# Fitting a helical minibinder to a TFIIB-type zinc ribbon protein

The site on this TFIIB-type zinc ribbon-containing protein from Euryarchaeota posed a problem of mixed chemistry. Its helices presented aromatic and aliphatic side chains bordered by charged ones, so a binder had to cover a greasy surface while accommodating polar neighbors.

Target sequence: MEKPCSICGVSFSEELPKSGDDILCRRCKEIVDLNKKKKNFNSREVKKALKKASFIDPTGNHHFLCYYTGVPCDVETGFKSDNSGLWHAFDLTFDHLNPSYGYGIKGEELAVCLNIVNQIKSNIPASVFKEFLILLAKKFEQENSSKYDPDFKHQLSDLLYARHSK

The starting design, a three-helix minibinder of 75 residues: MEEKFEKFLENPENGALFERFQELYSELQESLPKLLEAMRNPEKRKQAKKREKEFFKVLQELVKVFKEMKRRFFS

Modelled complex:
Amino acid sequence: MEKPCSICGVSFSEELPKSGDDILCRRCKEIVDLNKKKKNFNSREVKKALKKASFIDPTGNHHFLCYYTGVPCDVETGFKSDNSGLWHAFDLTFDHLNPSYGYGIKGEELAVCLNIVNQIKSNIPASVFKEFLILLAKKFEQENSSKYDPDFKHQLSDLLYARHSK
Amino acid sequence: MEEKFEKFLENPENGALFERFQELYSELQESLPKLLEAMRNPEKRKQAKKREKEFFKVLQELVKVFKEMKRRFFS
């Protein structure tokens, strides 16, 4: 009956709040509102980044995936600026893909990113950083092929569930 | 960039950073399922808190090593 959220695409039975011309669920609106106040962010680019990162898994659960790793970002605590110490590493943050002057400016393209990845990337353009990550991963696999565990990414998601289900 | 990366790792100091990175990653892989098991068991609450602190300590060190490798490579 009601229009779905413009970002995550989830339908709700209640009337959803507006954000400019968009209709957003409470969660997406909170993320946008928290980040649109940053001097070098544009709310249009924040919304676009969230929409691109939006993923509904096979069980019907919605996630925002990190642009670089594909790991779901923590949206339960991080987007509220509530720093819970150790878990800040998984917080959803936004990264300038091709920052001007090393720090990016308002209007430039953003992507959803794990806080820990954003700290590592700093001001390097996304394409250059991705190439570096690929080279590092290839060398790691060449030297440690027997140690690679494809479950690690899944286990990181389980870690977030275990924390929030308490 | 590939040739630059291979020469970068031939430097013994940079190679040592990469070895440290691999060690820290292996520590994370080994510790994560143990942390998950402890977090799911109410009787292991103290153990879970200890494992959580150790997991994130290793992760923070991995980030430091990663940042230094990146800094040297792009310098």
């Amino acid at each position: 009956m009601e229009k779905p959220c413009s970002i995550c695409g989830v339908s709700f039975s209640e009337e959803l709040p507006k954000s400019g011309d968009d209709i957003l669920c409470r969660r997406c609106k909170e993320i946008v509102d928290l980040n649109k106040k940053k001097k070098n962010f544009n709310s249009r680019e924040v919304k676009k980044a969230l929409k691109k990162a939006s993923f509904i898994d096979p069980t019907g659960n919605h996630h925002f995936l990190c642009y670089y790793t594909g790991v779901p970002c923590d949206v339960e605590t991080g987007f509220k600026s509530d720093n819970s110490g150790l878990w800040h590493a998984f917080d959803l943050t936004f990264d300038h893909l091709n920052p001007s002057y090393g720090y990016g400016i308002k209007g430039e393209e953003l992507a959803v990113c794990l806080n820990i990845v954003n700290q590592i990337k700093s001001n390097i353009p996304a394409s250059v950083f991705k190439e570096f990550l690929i080279l590092l991963a290839k060398k790691f696999e060449q030297e440690n092929s027997s140690k690679y565990d494809p479950d690690f990414k899944h286990q990181l998601s389980d870690l977030l569930y275990a924390r929030h289900s308490k | 960039m590939e040739e630059k990366f291979e020469k970068f790792l031939e430097n013994p100091e940079n190679g040592a950073l990469f070895e440290r990175f691999q060690e820290l990653y292996s520590e994370l892989q080994e510790s994560l399922p143990k942390l998950l098991e402890a977090m799911r068991n109410p009787e292991k609450r103290k153990q879970a808190k200890k494992r959580e602190k150790e997991f994130f300590k290793v992760l923070q060190e991995l980030v430091k090593v990663f940042k230094e490798m990146k800094r040297r490579f792009f310098s």

Every structure and every verdict on binding here came from computation, with no experimental measurement behind it. Each candidate was made from the current lead, meaning the best design up to that point, and compared with it. All mutations were in the binder, and residues numbered above 75 belong to the target.

## Lys70Val

Lys70Val, in helix 3, was predicted to improve binding and became the current lead. The lysine had hydrogen-bonded to the backbone of target Ile120 and rested against Ile124 and Phe132. Valine gave up that bond and packed against Ile120 and Phe132, while binder Phe66 lost touch with Phe132. A compact nonpolar group probably suited these surroundings better than a charge that is costly to pull out of water.

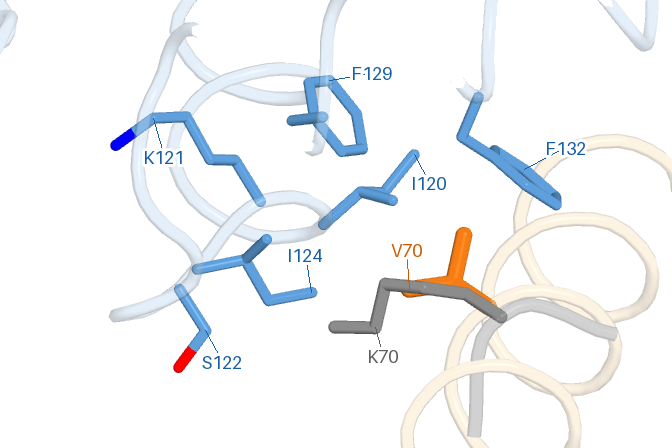
Lys70Val near target Ile120, Ile124 and Phe132, with the old side chain gray, the new one orange and target residues blue. These views use one predicted model apiece and draw its polar contacts as dashes; the description keeps to bonds found in a majority of the models.

## Phe74Leu

Phe74Leu, at the end of helix 3, was predicted to impair binding severely. Phenylalanine had spanned target Ile124, Val128 and Phe132, whereas leucine reached only the two aliphatic residues. The missing ring-to-ring contact was a likely cause, and new packing elsewhere did not compensate.

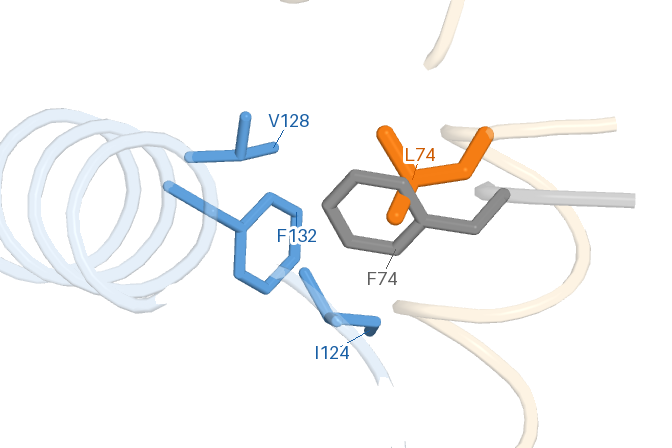
Phe74Leu with target Ile124, Val128 and Phe132.

## Leu32Tyr and Glu52Lys

Pairing Leu32Tyr in helix 2 with Glu52Lys in helix 3 was predicted to impair binding. Tyr32 kept leucine's contacts with target Phe152, Gln155, Leu156 and Leu159 and added backbone hydrogen bonds to Gln155 and Leu159. Lys52 lost glutamate's hydrogen bond and packing with Trp87, only grazing Phe79 and Arg163. Binder Arg40 also lost its salt bridge to Asp158. Neither mutation could be blamed alone.

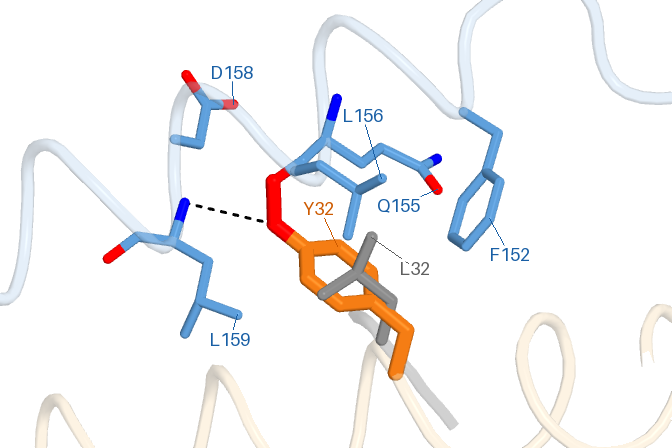
Leu32Tyr among target Phe152, Gln155, Leu156 and Leu159.

## Phe18Ala

The next candidate, Phe18Ala in helix 2, was predicted to impair binding. The ring had lain across target Leu136, Lys139 and Phe140, while alanine's methyl group scarcely reached Phe140. Binder Phe21 gained contact with Phe140 as Tyr25 lost it. Removing the ring presumably left this nonpolar patch poorly covered.

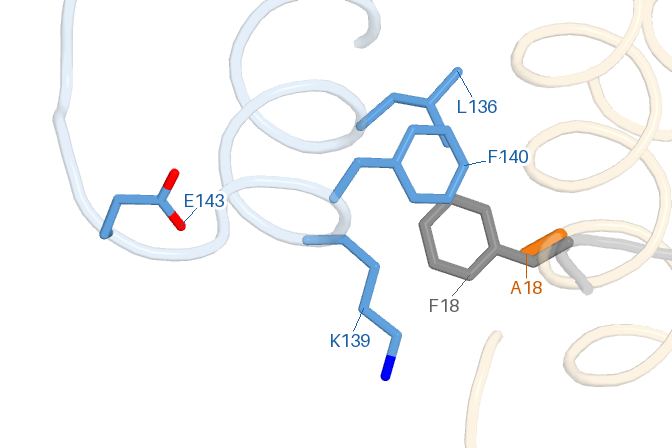
Phe18Ala beside target Leu136, Lys139 and Phe140.

## Phe73Ile

With Phe73Ile, late in helix 3, binding was predicted to be greatly impaired. The original ring had packed against target Phe132, and the variant yielded no reliable bound arrangement. A shorter, branched side chain may have been a poor substitute for a flat aromatic face, though there were no dependable new contacts to confirm this.

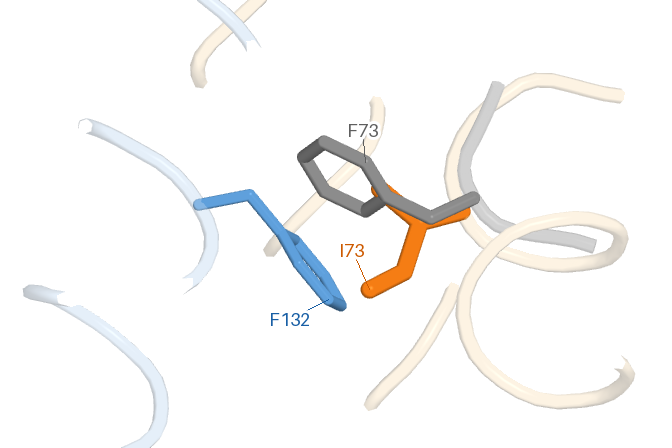
Phe73Ile laid onto the earlier design's pose, next to target Phe132.

## Leu9Tyr and Tyr25Leu

Leu9Tyr in helix 1 and Tyr25Leu in helix 2 were together predicted to impair binding sharply. Leu9 had rested on target Lys139, and Tyr25 had bridged Phe140 and Phe152. This candidate could not be placed on the target with confidence. Extra bulk at position 9, loss of the ring at 25, or both could have been responsible.

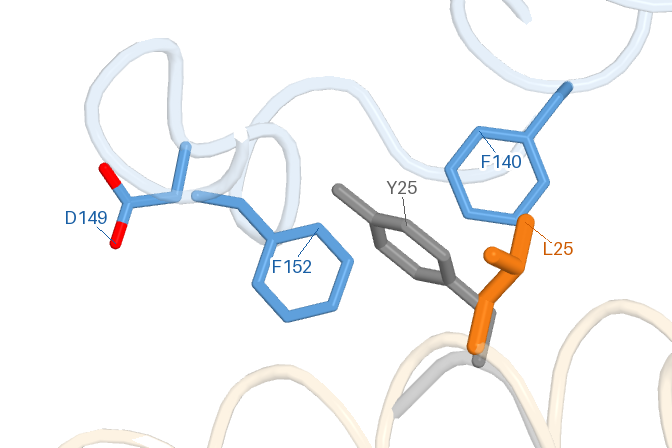
Tyr25Leu overlaid on the earlier design's pose, with target Phe140, Asp149 and Phe152.

## Phe66Lys

Phe66Lys, in helix 3, was predicted to impair binding drastically. Phenylalanine had sat against target Ile120, Leu133 and Leu136, and with lysine the binding mode became uncertain. Those hydrocarbon side chains offered nothing to offset a positive charge, which was the most plausible explanation.

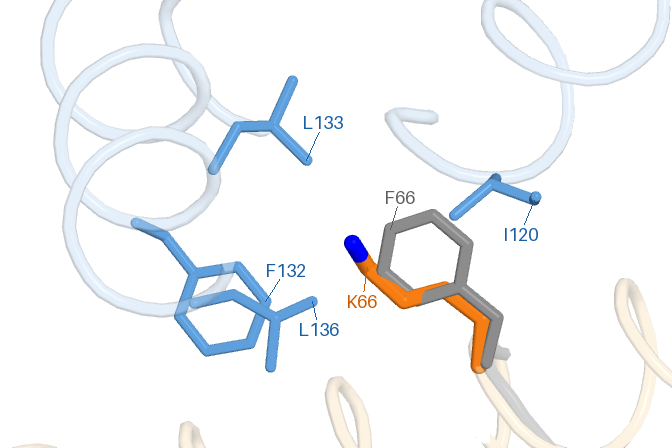
Phe66Lys placed on the earlier design's pose, among target Ile120, Phe132, Leu133 and Leu136.

## Glu52Tyr

Glu52Tyr, in helix 3, was predicted to leave binding essentially unchanged, so the current lead stayed. Tyrosine preserved glutamate's packing against target Trp87 but dropped the hydrogen bond. That bond therefore seemed dispensable, at least when an aromatic ring kept the tryptophan covered.

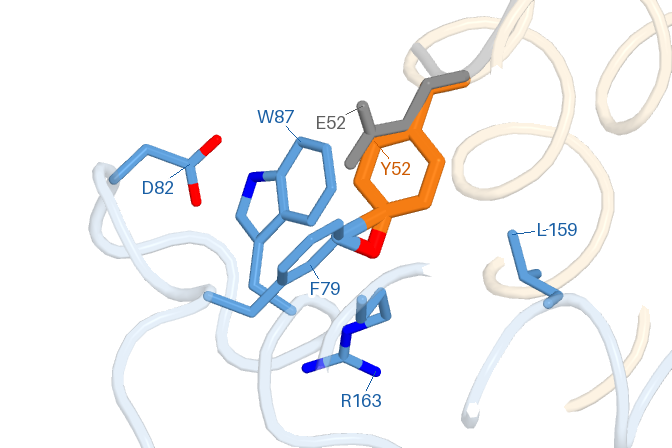
Glu52Tyr near target Phe79, Trp87 and Arg163.

## Met1His and Leu9Asp

Combining Met1His at the N-terminus with Leu9Asp in helix 1 was predicted to impair binding heavily. Met1 had lain along target Val128, Glu131, Phe132 and Leu135, and Leu9 against Lys139. No trustworthy complex emerged. Aspartate might in principle pair with that lysine, but both mutations removed nonpolar surface, and their effects could not be separated.

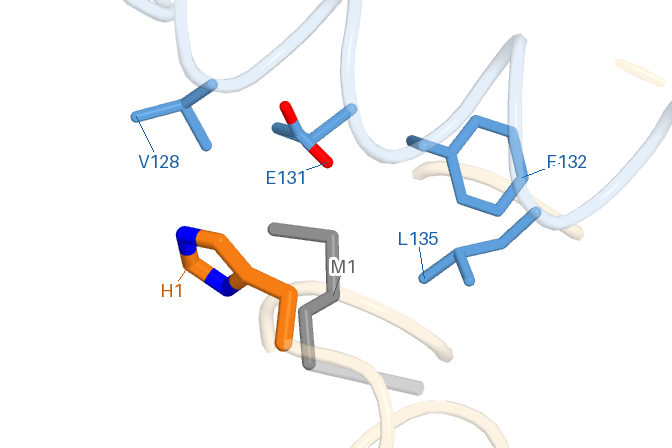
Met1His with target Val128, Glu131, Phe132 and Leu135.

## Phe66Leu

Phe66Leu, in helix 3, was predicted to improve binding, and it joined Val70 in the current lead. Leucine kept the contact with target Ile120 but no longer reached Leu133 or Leu136. Elsewhere, binder Phe21 gained Phe140 and Val70 lost Ile120. These contacts did not readily explain the gain. Taken with the lysine result, it suggested a position that needed nonpolar character but fitted a smaller side chain more comfortably.

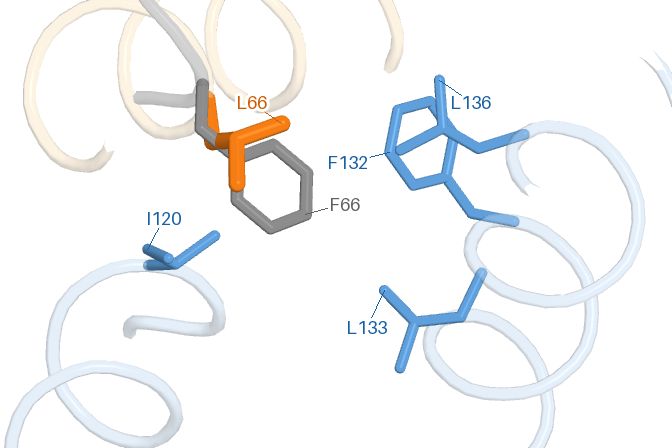
Phe66Leu among target Ile120, Phe132, Leu133 and Leu136.

## Tyr25Phe and Phe73Leu

A candidate carrying Tyr25Phe in helix 2 and Phe73Leu in helix 3 was predicted to impair binding severely. Tyr25 had touched target Phe140 and Phe152, and Phe73 had touched Phe132, but the variant had no dependable placement. The earlier Phe73Ile result cast suspicion on losing that ring, although removing the tyrosine hydroxyl could also have mattered.

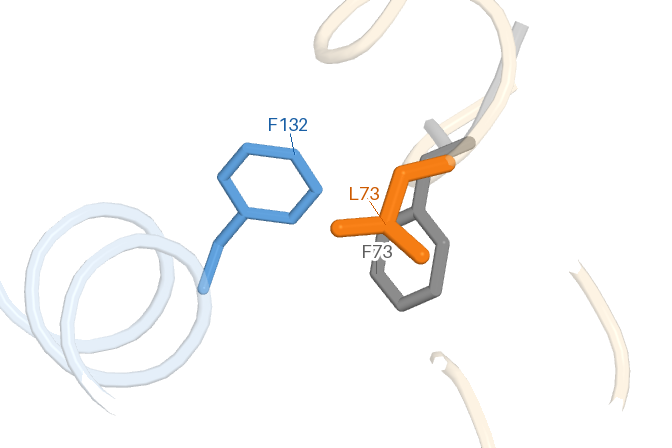
Phe73Leu superimposed on the earlier design's pose, beside target Phe132.

## Gln29Ser and Met39Arg

Predicted binding stayed about level with Gln29Ser and Met39Arg, both in helix 2, and neither was kept. Gln29 had packed on target Phe152 and hydrogen-bonded to the Lys147 backbone, whereas serine bonded to Asp149. Arg39 retained methionine's contact with Leu159 but not Ala162 or Arg163. Binder Gln22 and Tyr25 gained hydrogen bonds, while Arg40 lost its salt bridge. Gains and losses may have cancelled.

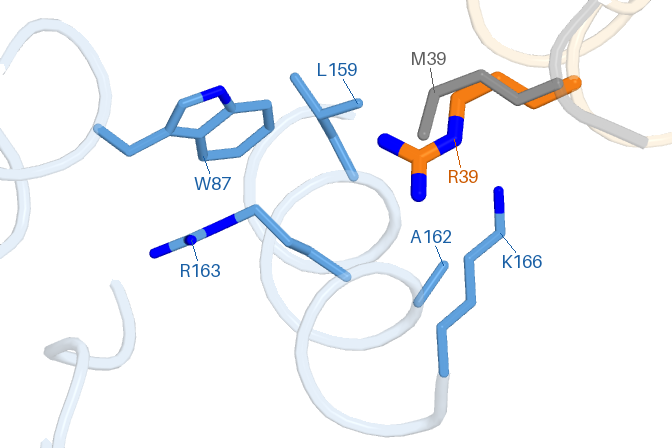
Met39Arg near target Trp87, Leu159, Ala162 and Arg163.

## Gln22Lys and Leu36Gly

Together, Gln22Lys and Leu36Gly in helix 2 were predicted to improve binding, and both entered the current lead. Lys22 still packed on target Phe140 and replaced glutamine's hydrogen bond to Glu143 with a salt bridge. Gly36 gave up leucine's packing on Gln155 and Asp158 and only brushed Leu159.

Binder Met39 now reached Trp87, but Arg40 lost its salt bridge to Asp158, and binder Glu19 sat near the like-charged Glu143. Either the new charge pair or a resettling of the helix around glycine could have helped, as neither mutation was tried alone.

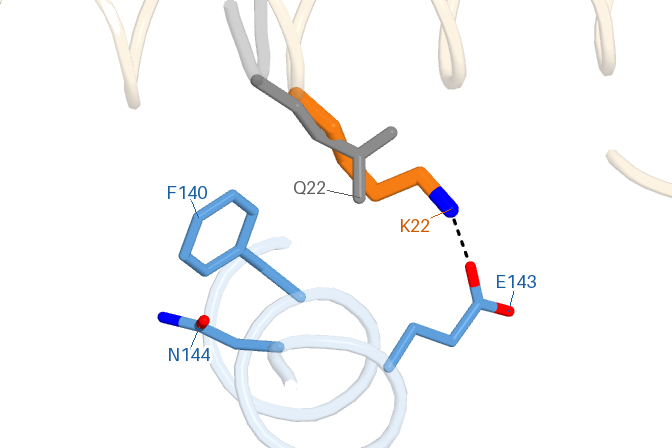
Gln22Lys with target Phe140, Glu143 and Asn144.

## Leu59Met and Phe74Ile

Leu59Met with Phe74Ile, both in helix 3, was predicted to impair binding greatly. Methionine kept leucine's partners, target Phe90 and Ile116. Isoleucine lost Phe132 and made only glancing contact with Ile124 and Val128. The resemblance to Phe74Leu pointed toward position 74, without clearing the methionine.

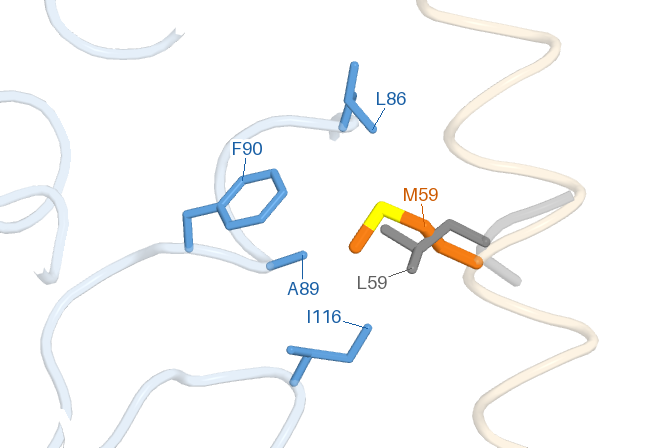
Leu59Met among target Leu86, Ala89, Phe90 and Ile116.

## Phe56Gln

Phe56Gln, in helix 3, was predicted to impair binding. The ring had nestled among target Leu86, Trp87, Ala89 and Phe90, while glutamine touched only Gly85 and Leu86. A polar amide was probably a poor match for this hydrophobic cluster, even though binder Glu52 and Phe55 picked up contact with Leu86.

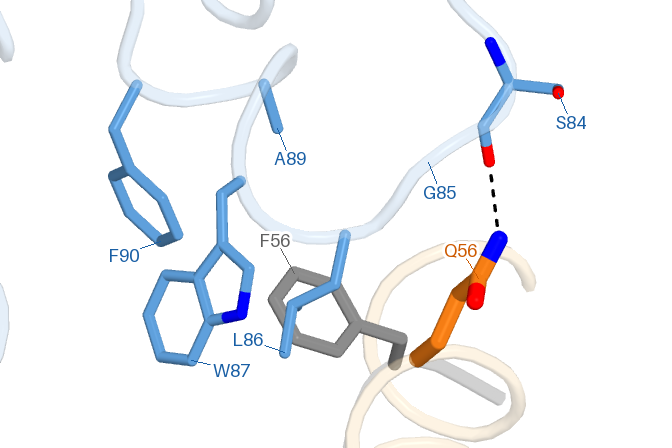
Phe56Gln near target Gly85, Leu86, Trp87, Ala89 and Phe90.

## Met39Lys

Binding was predicted to be impaired by Met39Lys, near the end of helix 2. In the current lead, methionine lay against target Trp87 and Leu159, and lysine kept only Leu159. Losing the tryptophan contact may have been the cost. Arginine had been tolerated here, but alongside Gln29Ser and in a lead whose Met39 did not touch Trp87.

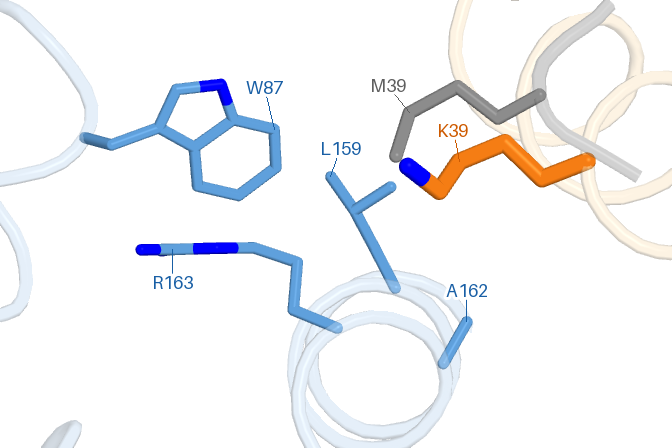
Met39Lys with target Trp87, Leu159, Ala162 and Arg163.

## Phe56His and Leu59Phe

Phe56His plus Leu59Phe, in helix 3, was predicted to impair binding by a wide margin. Like glutamine, histidine left target Trp87, Ala89 and Phe90 and touched just Gly85 and Leu86. Phe59 kept Ile116 but exchanged Phe90 for Leu86 and Ala89. Binder Phe55 also lost Phe90. Uncovering that ring plausibly hurt, though each mutation's share was unknown.

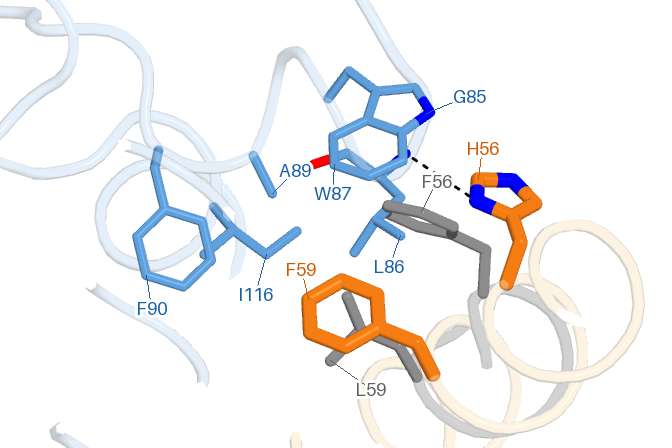
Phe56His and Leu59Phe among target Leu86, Trp87, Phe90 and Ile116.

## The final design and what the target favored

The best design overall carried Gln22Lys, Leu36Gly, Phe66Leu and Lys70Val. It was predicted to bind far better than the starting design, with a confidently modelled interface.

Final sequence: MEEKFEKFLENPENGALFERFKELYSELQESLPKLGEAMRNPEKRKQAKKREKEFFKVLQELVKVLKEMVRRFFS

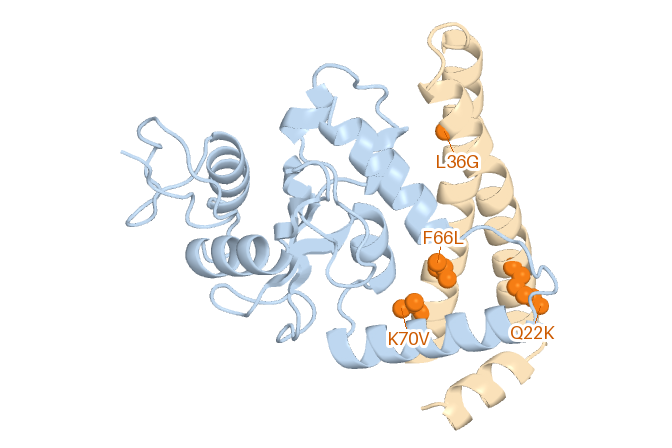
The whole final complex, with the target pale blue, the binder pale orange and side chains that differ from the start as orange spheres.

The predictions favored phenylalanine at four binder positions: 73 and 74 against target Phe132, 18 across Leu136, Lys139 and Phe140, and 56 in the cluster around Trp87 and Phe90. At binder positions 66 and 70 they preferred smaller nonpolar side chains, with leucine against Ile120 and valine against Phe132. Methionine suited position 39, between Trp87 and Leu159, while position 52 accepted glutamate or tyrosine against Trp87.

Lys22, opposite target Glu143, was favored only as a pair with Gly36. Binder Met1, Leu9, Tyr25, Leu32 and Leu59 also supplied packing, but were changed only in double mutants, so their individual requirements remained open.

The changes to avoid, on these predictions, were aliphatic replacements for binder Phe18, Phe73 or Phe74, polar groups at position 56, and lysine at the nonpolar contacts made by positions 39, 66 and 70. Well-fitted coverage of the target's hydrophobic side chains appeared to count for more than extra hydrogen bonds.